Biochemist: The target is part of Kelch-like protein 17, isoform X2, from Neoptera. The site spans helices, loops and an exposed strand edge, and the binder is a nanobody, numbered sequentially rather than by an antibody scheme.

Target: MFVHLNGQLCDVTLRCGMDTIHAHRVVLASTSPYFHAMFNDDMVEKGQTEIGFQDIDAMALRHLVDFSYTGEIMITEENVQVLLPASSLLQISSVREACCKFLMRQLHPSNCLGIRSFAGE

Starting nanobody: QVQLVESGGGLVQPGGSLRLSCAASGFTLSDYFNAWFRQAPGKEREGVSWLPSDGSPRTYVDSVKDRFTISRHNANNTVYLQMNMLKPEDTAIYYCAARDPDGTGIGVSSFRYWGQGTQVTVSS

How do they meet?

Structural biologist: Every structure and effect here is a model's prediction, untested by experiment. The nanobody's CDR2 and adjoining framework pair with the target strand at Gly52 and Gln54, while CDR3 lies around target Ala37 and Met38. Each step is compared with the parent sequence, the best design so far.

Biochemist: The first step makes the binder swaps p.Pro57Leu + p.Pro101Val + p.Phe111Tyr. What happens?

Structural biologist: Pro57 in CDR2 rests against target Tyr34, Ile56 and Leu89, its backbone hydrogen-bonding to Tyr34. The two CDR3 residues make no lasting contact. The variant is predicted to bind much more weakly and has no reliable pose. Losing either proline could loosen a loop, but the effects cannot be separated.

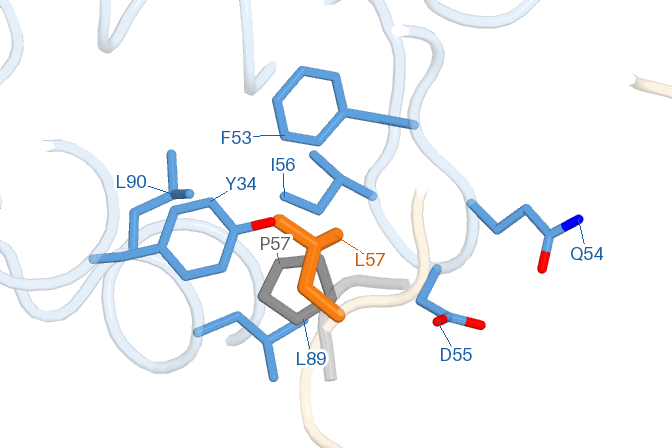
Binder p.Pro57Leu on the parent pose, with the old side chain gray, the new one orange, and target residues including Tyr34 and Leu89 blue. Here and below, any dashes link polar atoms that lie close in one sampled model; the text goes by what most predictions agree on, which may be fewer bonds.

Biochemist: What about p.Gly103Lys + p.Gly107Thr in CDR3?

Structural biologist: Gly103 grazes target Ala37, and Gly107 has no consistent partner. The pair is predicted to improve binding and enters the parent sequence. Lys103 still only brushes Ala37, whereas Thr107 hydrogen-bonds to target Asp42 and nestles against Met43, Lys46 and Gln48. Threonine's hydroxyl and methyl plausibly suit that mixed surface, though this step isolates neither swap.

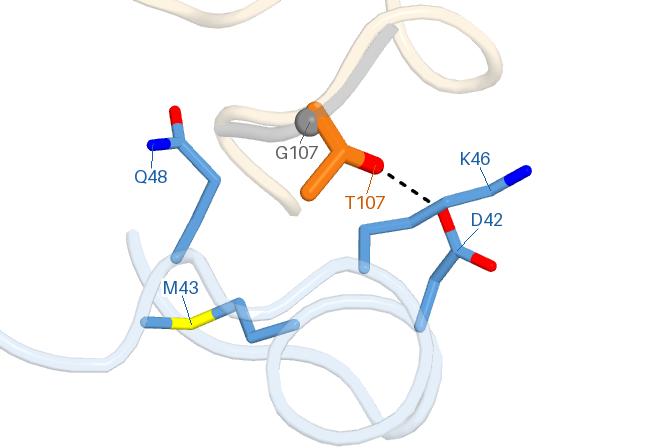
Binder p.Gly107Thr beside target Asp42, Met43, Lys46 and Gln48.

Biochemist: And p.Pro57Thr + p.Gly105Ala + p.Ser109Tyr?

Structural biologist: Pro57 touches target Tyr34 and Leu89. In CDR3, Gly105 forms a backbone hydrogen bond with target Ala37, and Ser109 bonds to target Asp42. The combination is computed to be strongly unfavorable. No dependable placement emerges, perhaps because several attachment points change at once.

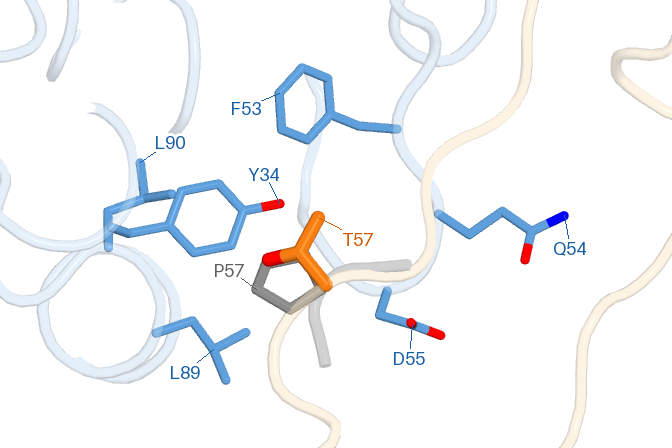
Binder p.Pro57Thr on the parent pose, near target Tyr34 and Leu89.

Biochemist: How does p.Trp50Thr + p.Gly105Val + p.Thr107Met fare?

Structural biologist: Trp50 in CDR2 covers target Gln48 and Ile51, Gly105 holds target Ala37, and Thr107 bonds to target Asp42. Much weaker binding is predicted, with the new contacts uncertain. Removing the aromatic ring, crowding the glycine position or losing the hydroxyl at 107 could each contribute.

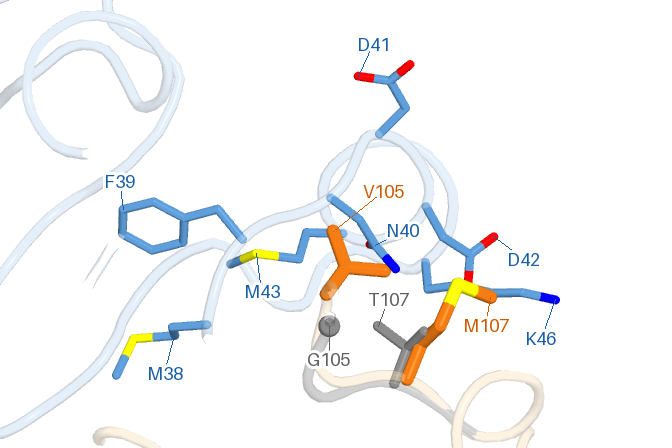
Binder p.Gly105Val + p.Thr107Met on the parent pose, near target Met38, Asp42 and Met43.

Biochemist: What comes of p.Gly55Arg + p.Arg58Lys + p.Arg99Pro?

Structural biologist: In CDR2, Gly55 has no regular contact, while Arg58 pairs with the backbone of target Gln54 and forms a salt bridge with target Asp55. Arg99 in CDR3 bonds to the backbone of target Ala37. These swaps are predicted to impair binding severely, leaving the pose unresolved. Lysine keeps the charge, but proline cannot replace arginine's hydrogen bond and may distort CDR3.

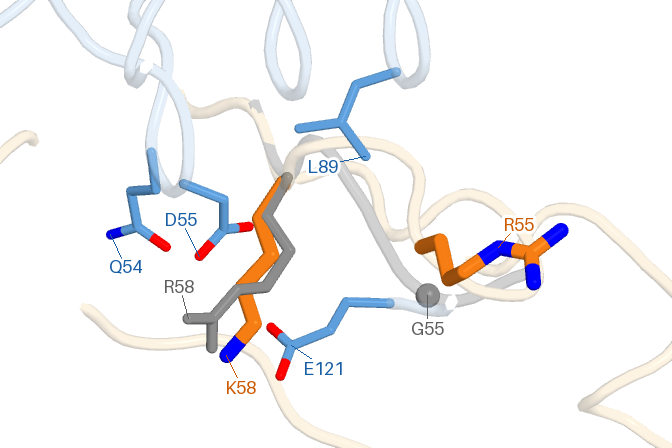
Binder p.Gly55Arg + p.Arg58Lys on the parent pose, near target Gln54, Asp55 and Leu89.

Biochemist: What does p.Ser56Thr + p.Pro57Val do?

Structural biologist: Ser56 in CDR2 leans on target Asp55, and Pro57 on target Tyr34 and Leu89. The pair is computed to be highly unfavorable. Yet Val57 keeps proline's contacts and adds target Phe53 and Ile56, Thr56 shifts to target Leu89, and binder Pro52 reaches Tyr34. The contacts do not explain this loss.

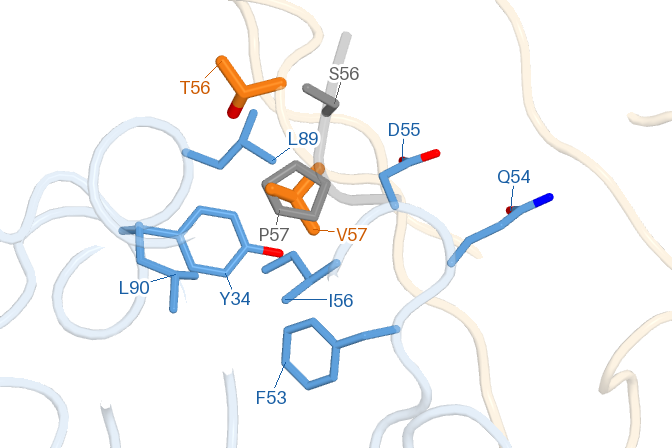
Binder p.Ser56Thr + p.Pro57Val beside target Tyr34, Phe53, Asp55 and Leu89.

Biochemist: And p.Thr107Gly alone?

Structural biologist: Thr107 contacts target Asp42, Met43, Lys46 and Gln48. With glycine restored, the nanobody is predicted to bind far more weakly and cannot be placed reliably. Since Lys103 remains, this isolates the threonine's importance, which probably reflects its contacts or a less flexible loop.

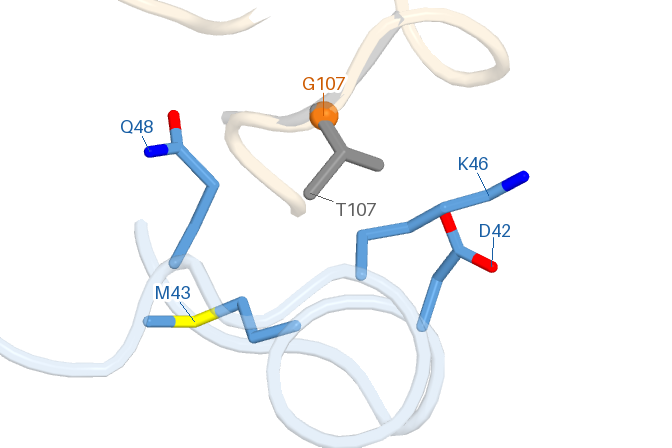
Binder p.Thr107Gly on the parent pose, near target Asp42, Met43, Lys46 and Gln48.

Biochemist: What about p.Ile106Leu?

Structural biologist: Ile106 in CDR3 sits on a hydrophobic patch of target Met38, Met43 and Ile51. The swap is predicted to impair binding greatly, and no trustworthy pose results. Leucine is similarly large and greasy, so isoleucine's shape, branching next to the backbone, seems to matter.

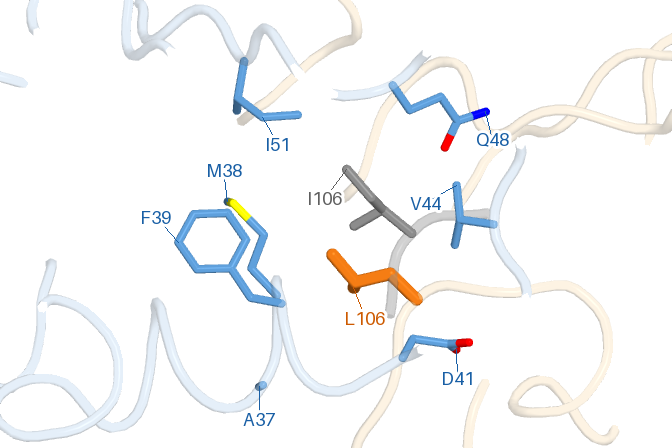
Binder p.Ile106Leu with target Met38, Gln48 and Ile51.

Biochemist: And p.Gly105Val by itself?

Structural biologist: Gly105 meets target Ala37 backbone to backbone. Valine is computed to be very unfavorable, with no clear binding geometry. The close approach may leave no room for its side chain, or the loop may need backbone angles that glycine adopts more easily.

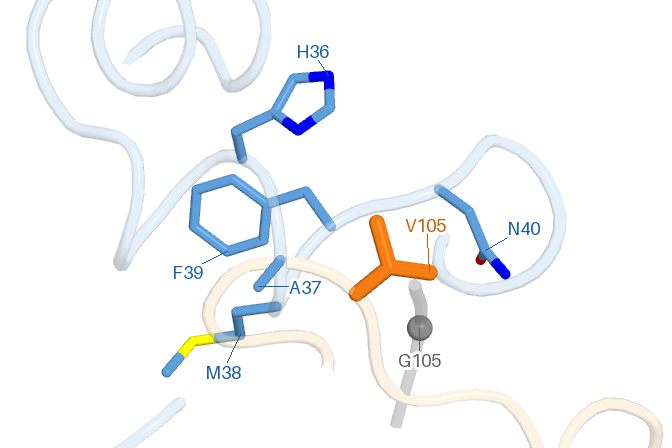
Binder p.Gly105Val on the parent pose, near target Ala37 and Met38.

Biochemist: How about p.Pro57Leu + p.Gly105Leu?

Structural biologist: The proline lies against target Tyr34 and Leu89, and the glycine bonds to target Ala37. This design is predicted to bind much more weakly. Its contacts are uncertain, but leucine at 105 may face the same difficulty as valine.

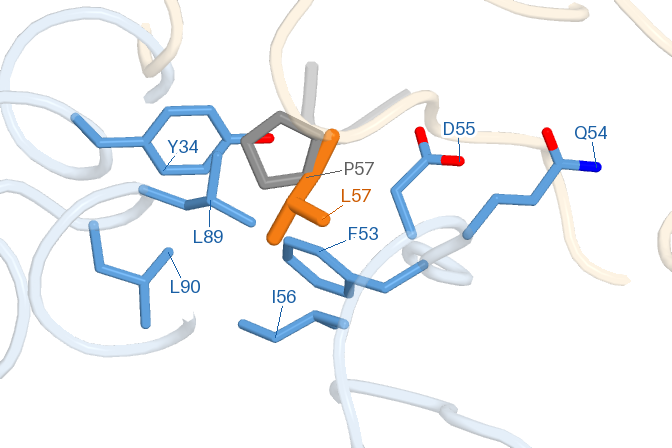
Binder p.Pro57Leu on the parent pose, near target Tyr34, Ile56 and Leu89.

Biochemist: What follows from p.Ser56His + p.Arg58Tyr + p.Gly105Phe?

Structural biologist: Ser56 and Arg58 both engage target Asp55, and Gly105 engages target Ala37. Together the swaps are predicted to impair binding sharply, without a settled pose. Tyrosine cannot keep the salt bridge and phenylalanine may crowd the target helix, though neither is tested alone.

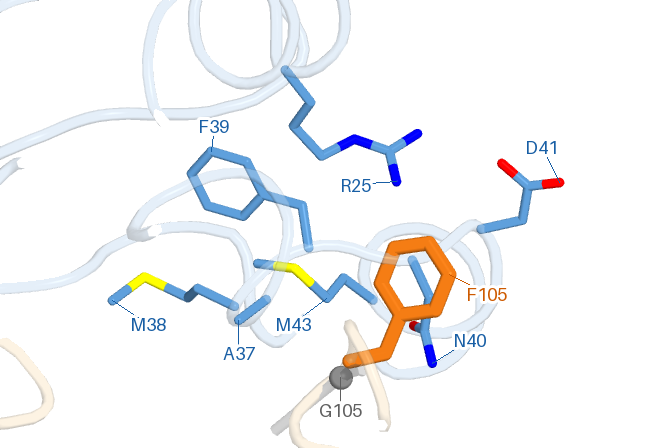
Binder p.Gly105Phe on the parent pose, near target Ala37, Met38 and Phe39.

Biochemist: What does p.Pro57Val do on its own?

Structural biologist: It removes the ring resting on target Tyr34 and Leu89. The result is computed to be strongly unfavorable, and its placement is doubtful. Valine is also small and nonpolar, so proline probably contributes by fixing the shape of CDR2.

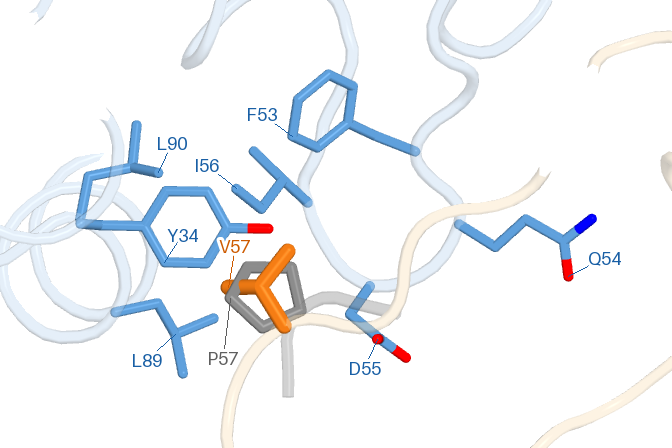
Binder p.Pro57Val with target Tyr34, Phe53 and Leu89.

Biochemist: And p.Asp100Gly + p.Lys103Val + p.Ile106Leu, all in CDR3?

Structural biologist: Asp100 has no stable partner, Lys103 skims target Ala37, and Ile106 occupies the hydrophobic patch. Far weaker binding is predicted, with no dependable pose. The leucine swap could suffice to explain that, so little is learned about the other two.

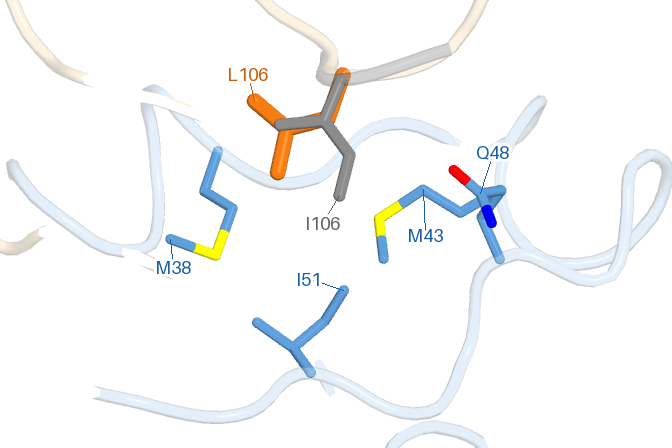
Binder p.Ile106Leu on the parent pose, near target Met38, Met43 and Ile51.

Biochemist: How does p.Gly55Arg + p.Arg58Gly + p.Ile106Arg compare?

Structural biologist: Gly55 makes no persistent contact, Arg58 holds target Gln54 and Asp55, and Ile106 touches target Met38, Met43 and Ile51. The set is computed to be highly unfavorable. The geometry is unresolved, but deleting a salt bridge and putting charge on a greasy patch are both plausible costs.

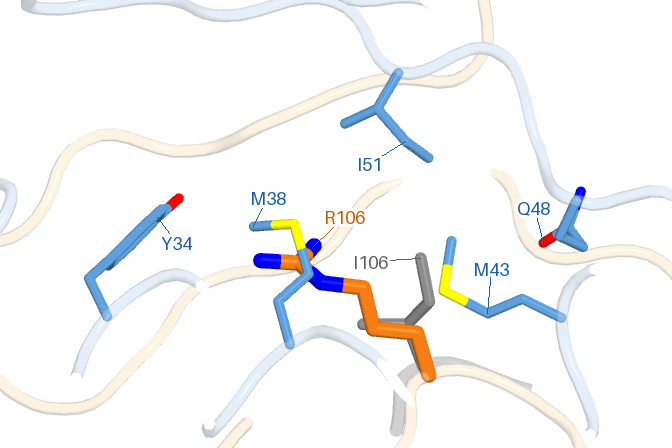
Binder p.Ile106Arg on the parent pose, near target Met38, Met43 and Ile51.

Biochemist: What about p.Ser110Lys?

Structural biologist: Ser110 in CDR3 hydrogen-bonds to target Asn40. The variant is predicted to bind more tightly and becomes the parent sequence. Lys110 lies against Asn40 instead, binder Arg58 gains packing with target Gln54, and binder Thr104 loses its backbone bond to Asn40. The longer side chain may cover more surface, and its charge may suit nearby target Asp42, although no salt bridge appears.

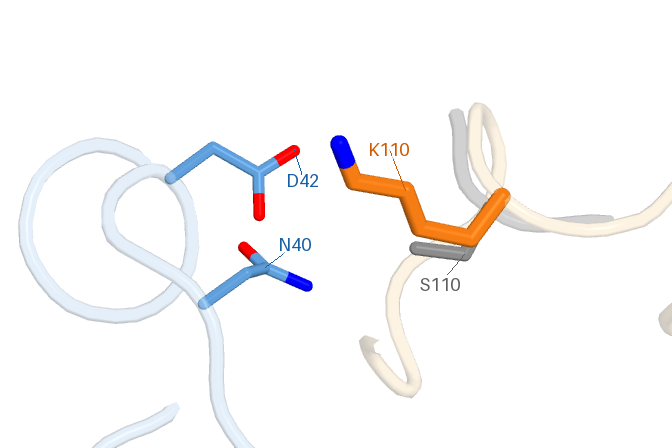
Binder p.Ser110Lys beside target Asn40 and Asp42.

Biochemist: And p.Ser56Thr + p.Arg99Gly?

Structural biologist: Ser56 touches target Asp55, and Arg99 bonds to the backbone of target Ala37. This pair is predicted to impair binding heavily, with no credible pose. Glycine cannot supply arginine's hydrogen bond, but the threonine may share the blame.

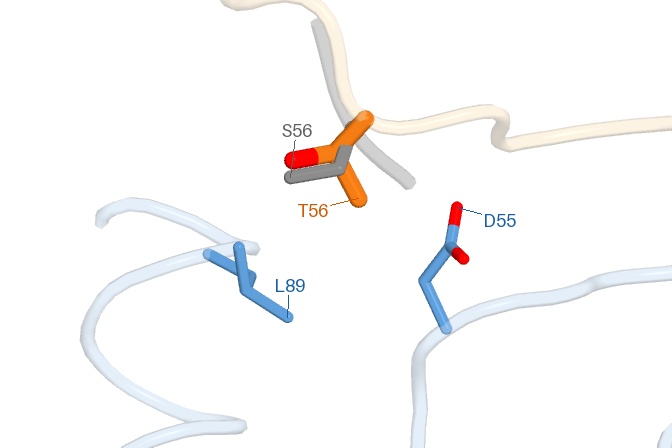
Binder p.Ser56Thr on the parent pose, near target Asp55 and Leu89.

Biochemist: What happens with p.Thr104Trp + p.Ile106Tyr?

Structural biologist: Thr104 in CDR3 rests on target His36 and Ala37, and Ile106 on the hydrophobic patch. The design is predicted to bind much more weakly. New contacts cannot be assigned, but the aromatic rings may be too bulky where this loop hugs the target.

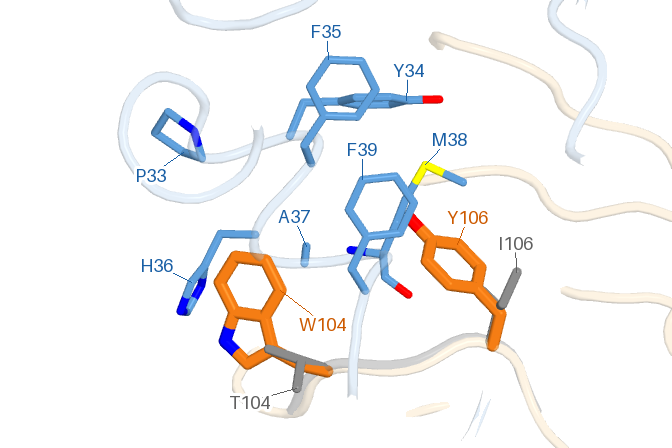
Binder p.Thr104Trp + p.Ile106Tyr on the parent pose, near target His36, Ala37 and Met38.

Biochemist: How about p.Asp54Glu + p.Thr104Ser + p.Ser109Asn?

Structural biologist: Asp54 in CDR2 lacks a regular partner, Thr104 touches target His36 and Ala37, and Ser109 bonds to target Asp42. The combination is computed to be favorable and is kept. Ser104 hydrogen-bonds to the backbone of His36, Asn109 preserves the Asp42 bond, and Glu54 just reaches target Gln91.

In the binder framework, Tyr60 gains a hydrogen bond to target Gln54, while Asp62 and Lys65 settle against target Glu50 and Arg15, respectively. Some packing against target Gly52 and Phe53 is lost. The smaller serine may position its hydroxyl better, but no single swap can be credited.

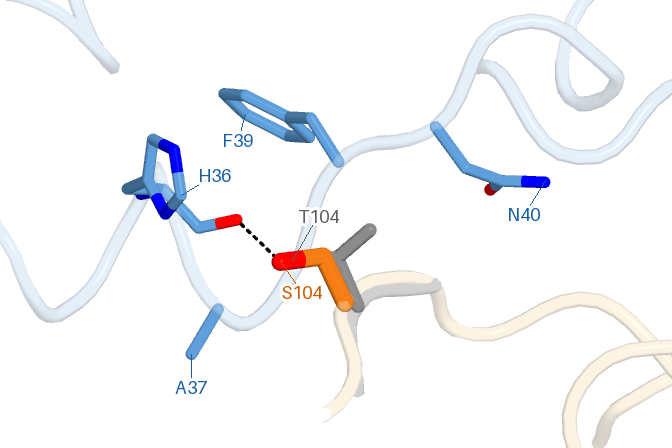
Binder p.Thr104Ser beside target His36, Ala37 and Asn40.

Biochemist: Which design is best overall?

Structural biologist: The one carrying p.Asp54Glu + p.Gly103Lys + p.Thr104Ser + p.Gly107Thr + p.Ser109Asn + p.Ser110Lys. It is predicted to bind far more tightly than the starting nanobody, with a confidently modelled interface.

Its sequence: QVQLVESGGGLVQPGGSLRLSCAASGFTLSDYFNAWFRQAPGKEREGVSWLPSEGSPRTYVDSVKDRFTISRHNANNTVYLQMNMLKPEDTAIYYCAARDPDKSGITVNKFRYWGQGTQVTVSS

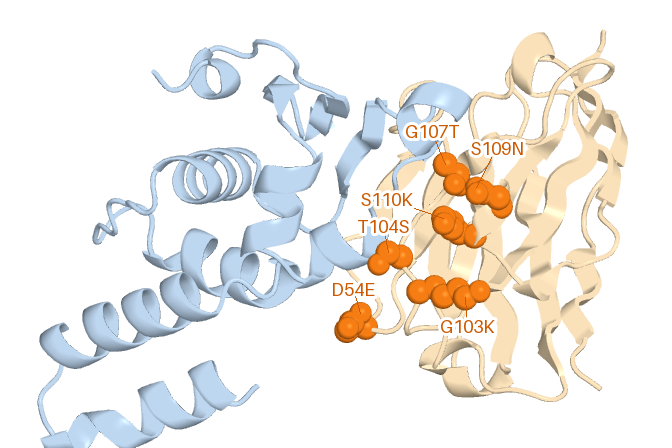
The final complex, with the target pale blue, the binder pale orange and side chains that differ from the start as orange spheres.

Biochemist: So what does this target want from a binder?

Structural biologist: The predictions favor a close-fitting CDR3, with glycine at 105 against target Ala37, isoleucine at 106 on target Met38, Met43 and Ile51, and threonine at 107, whose hydrogen bond goes to target Asn40 in the final model. In CDR2 they favor a rigid proline at 57 against target Tyr34 and Leu89. Single swaps support each of these, as well as lysine at 110 beside target Asn40.

With less direct evidence, they favor small polar residues at binder positions 104 and 109, Arg99 reaching target Ala37, strand pairing through binder Arg58 and Tyr60, and salt bridges from Arg58 to target Asp55 and from Asp62 to target Arg15. They argue against added bulk at binder positions 104 to 106, and against even conservative-looking replacements such as leucine at 106 or valine at 57.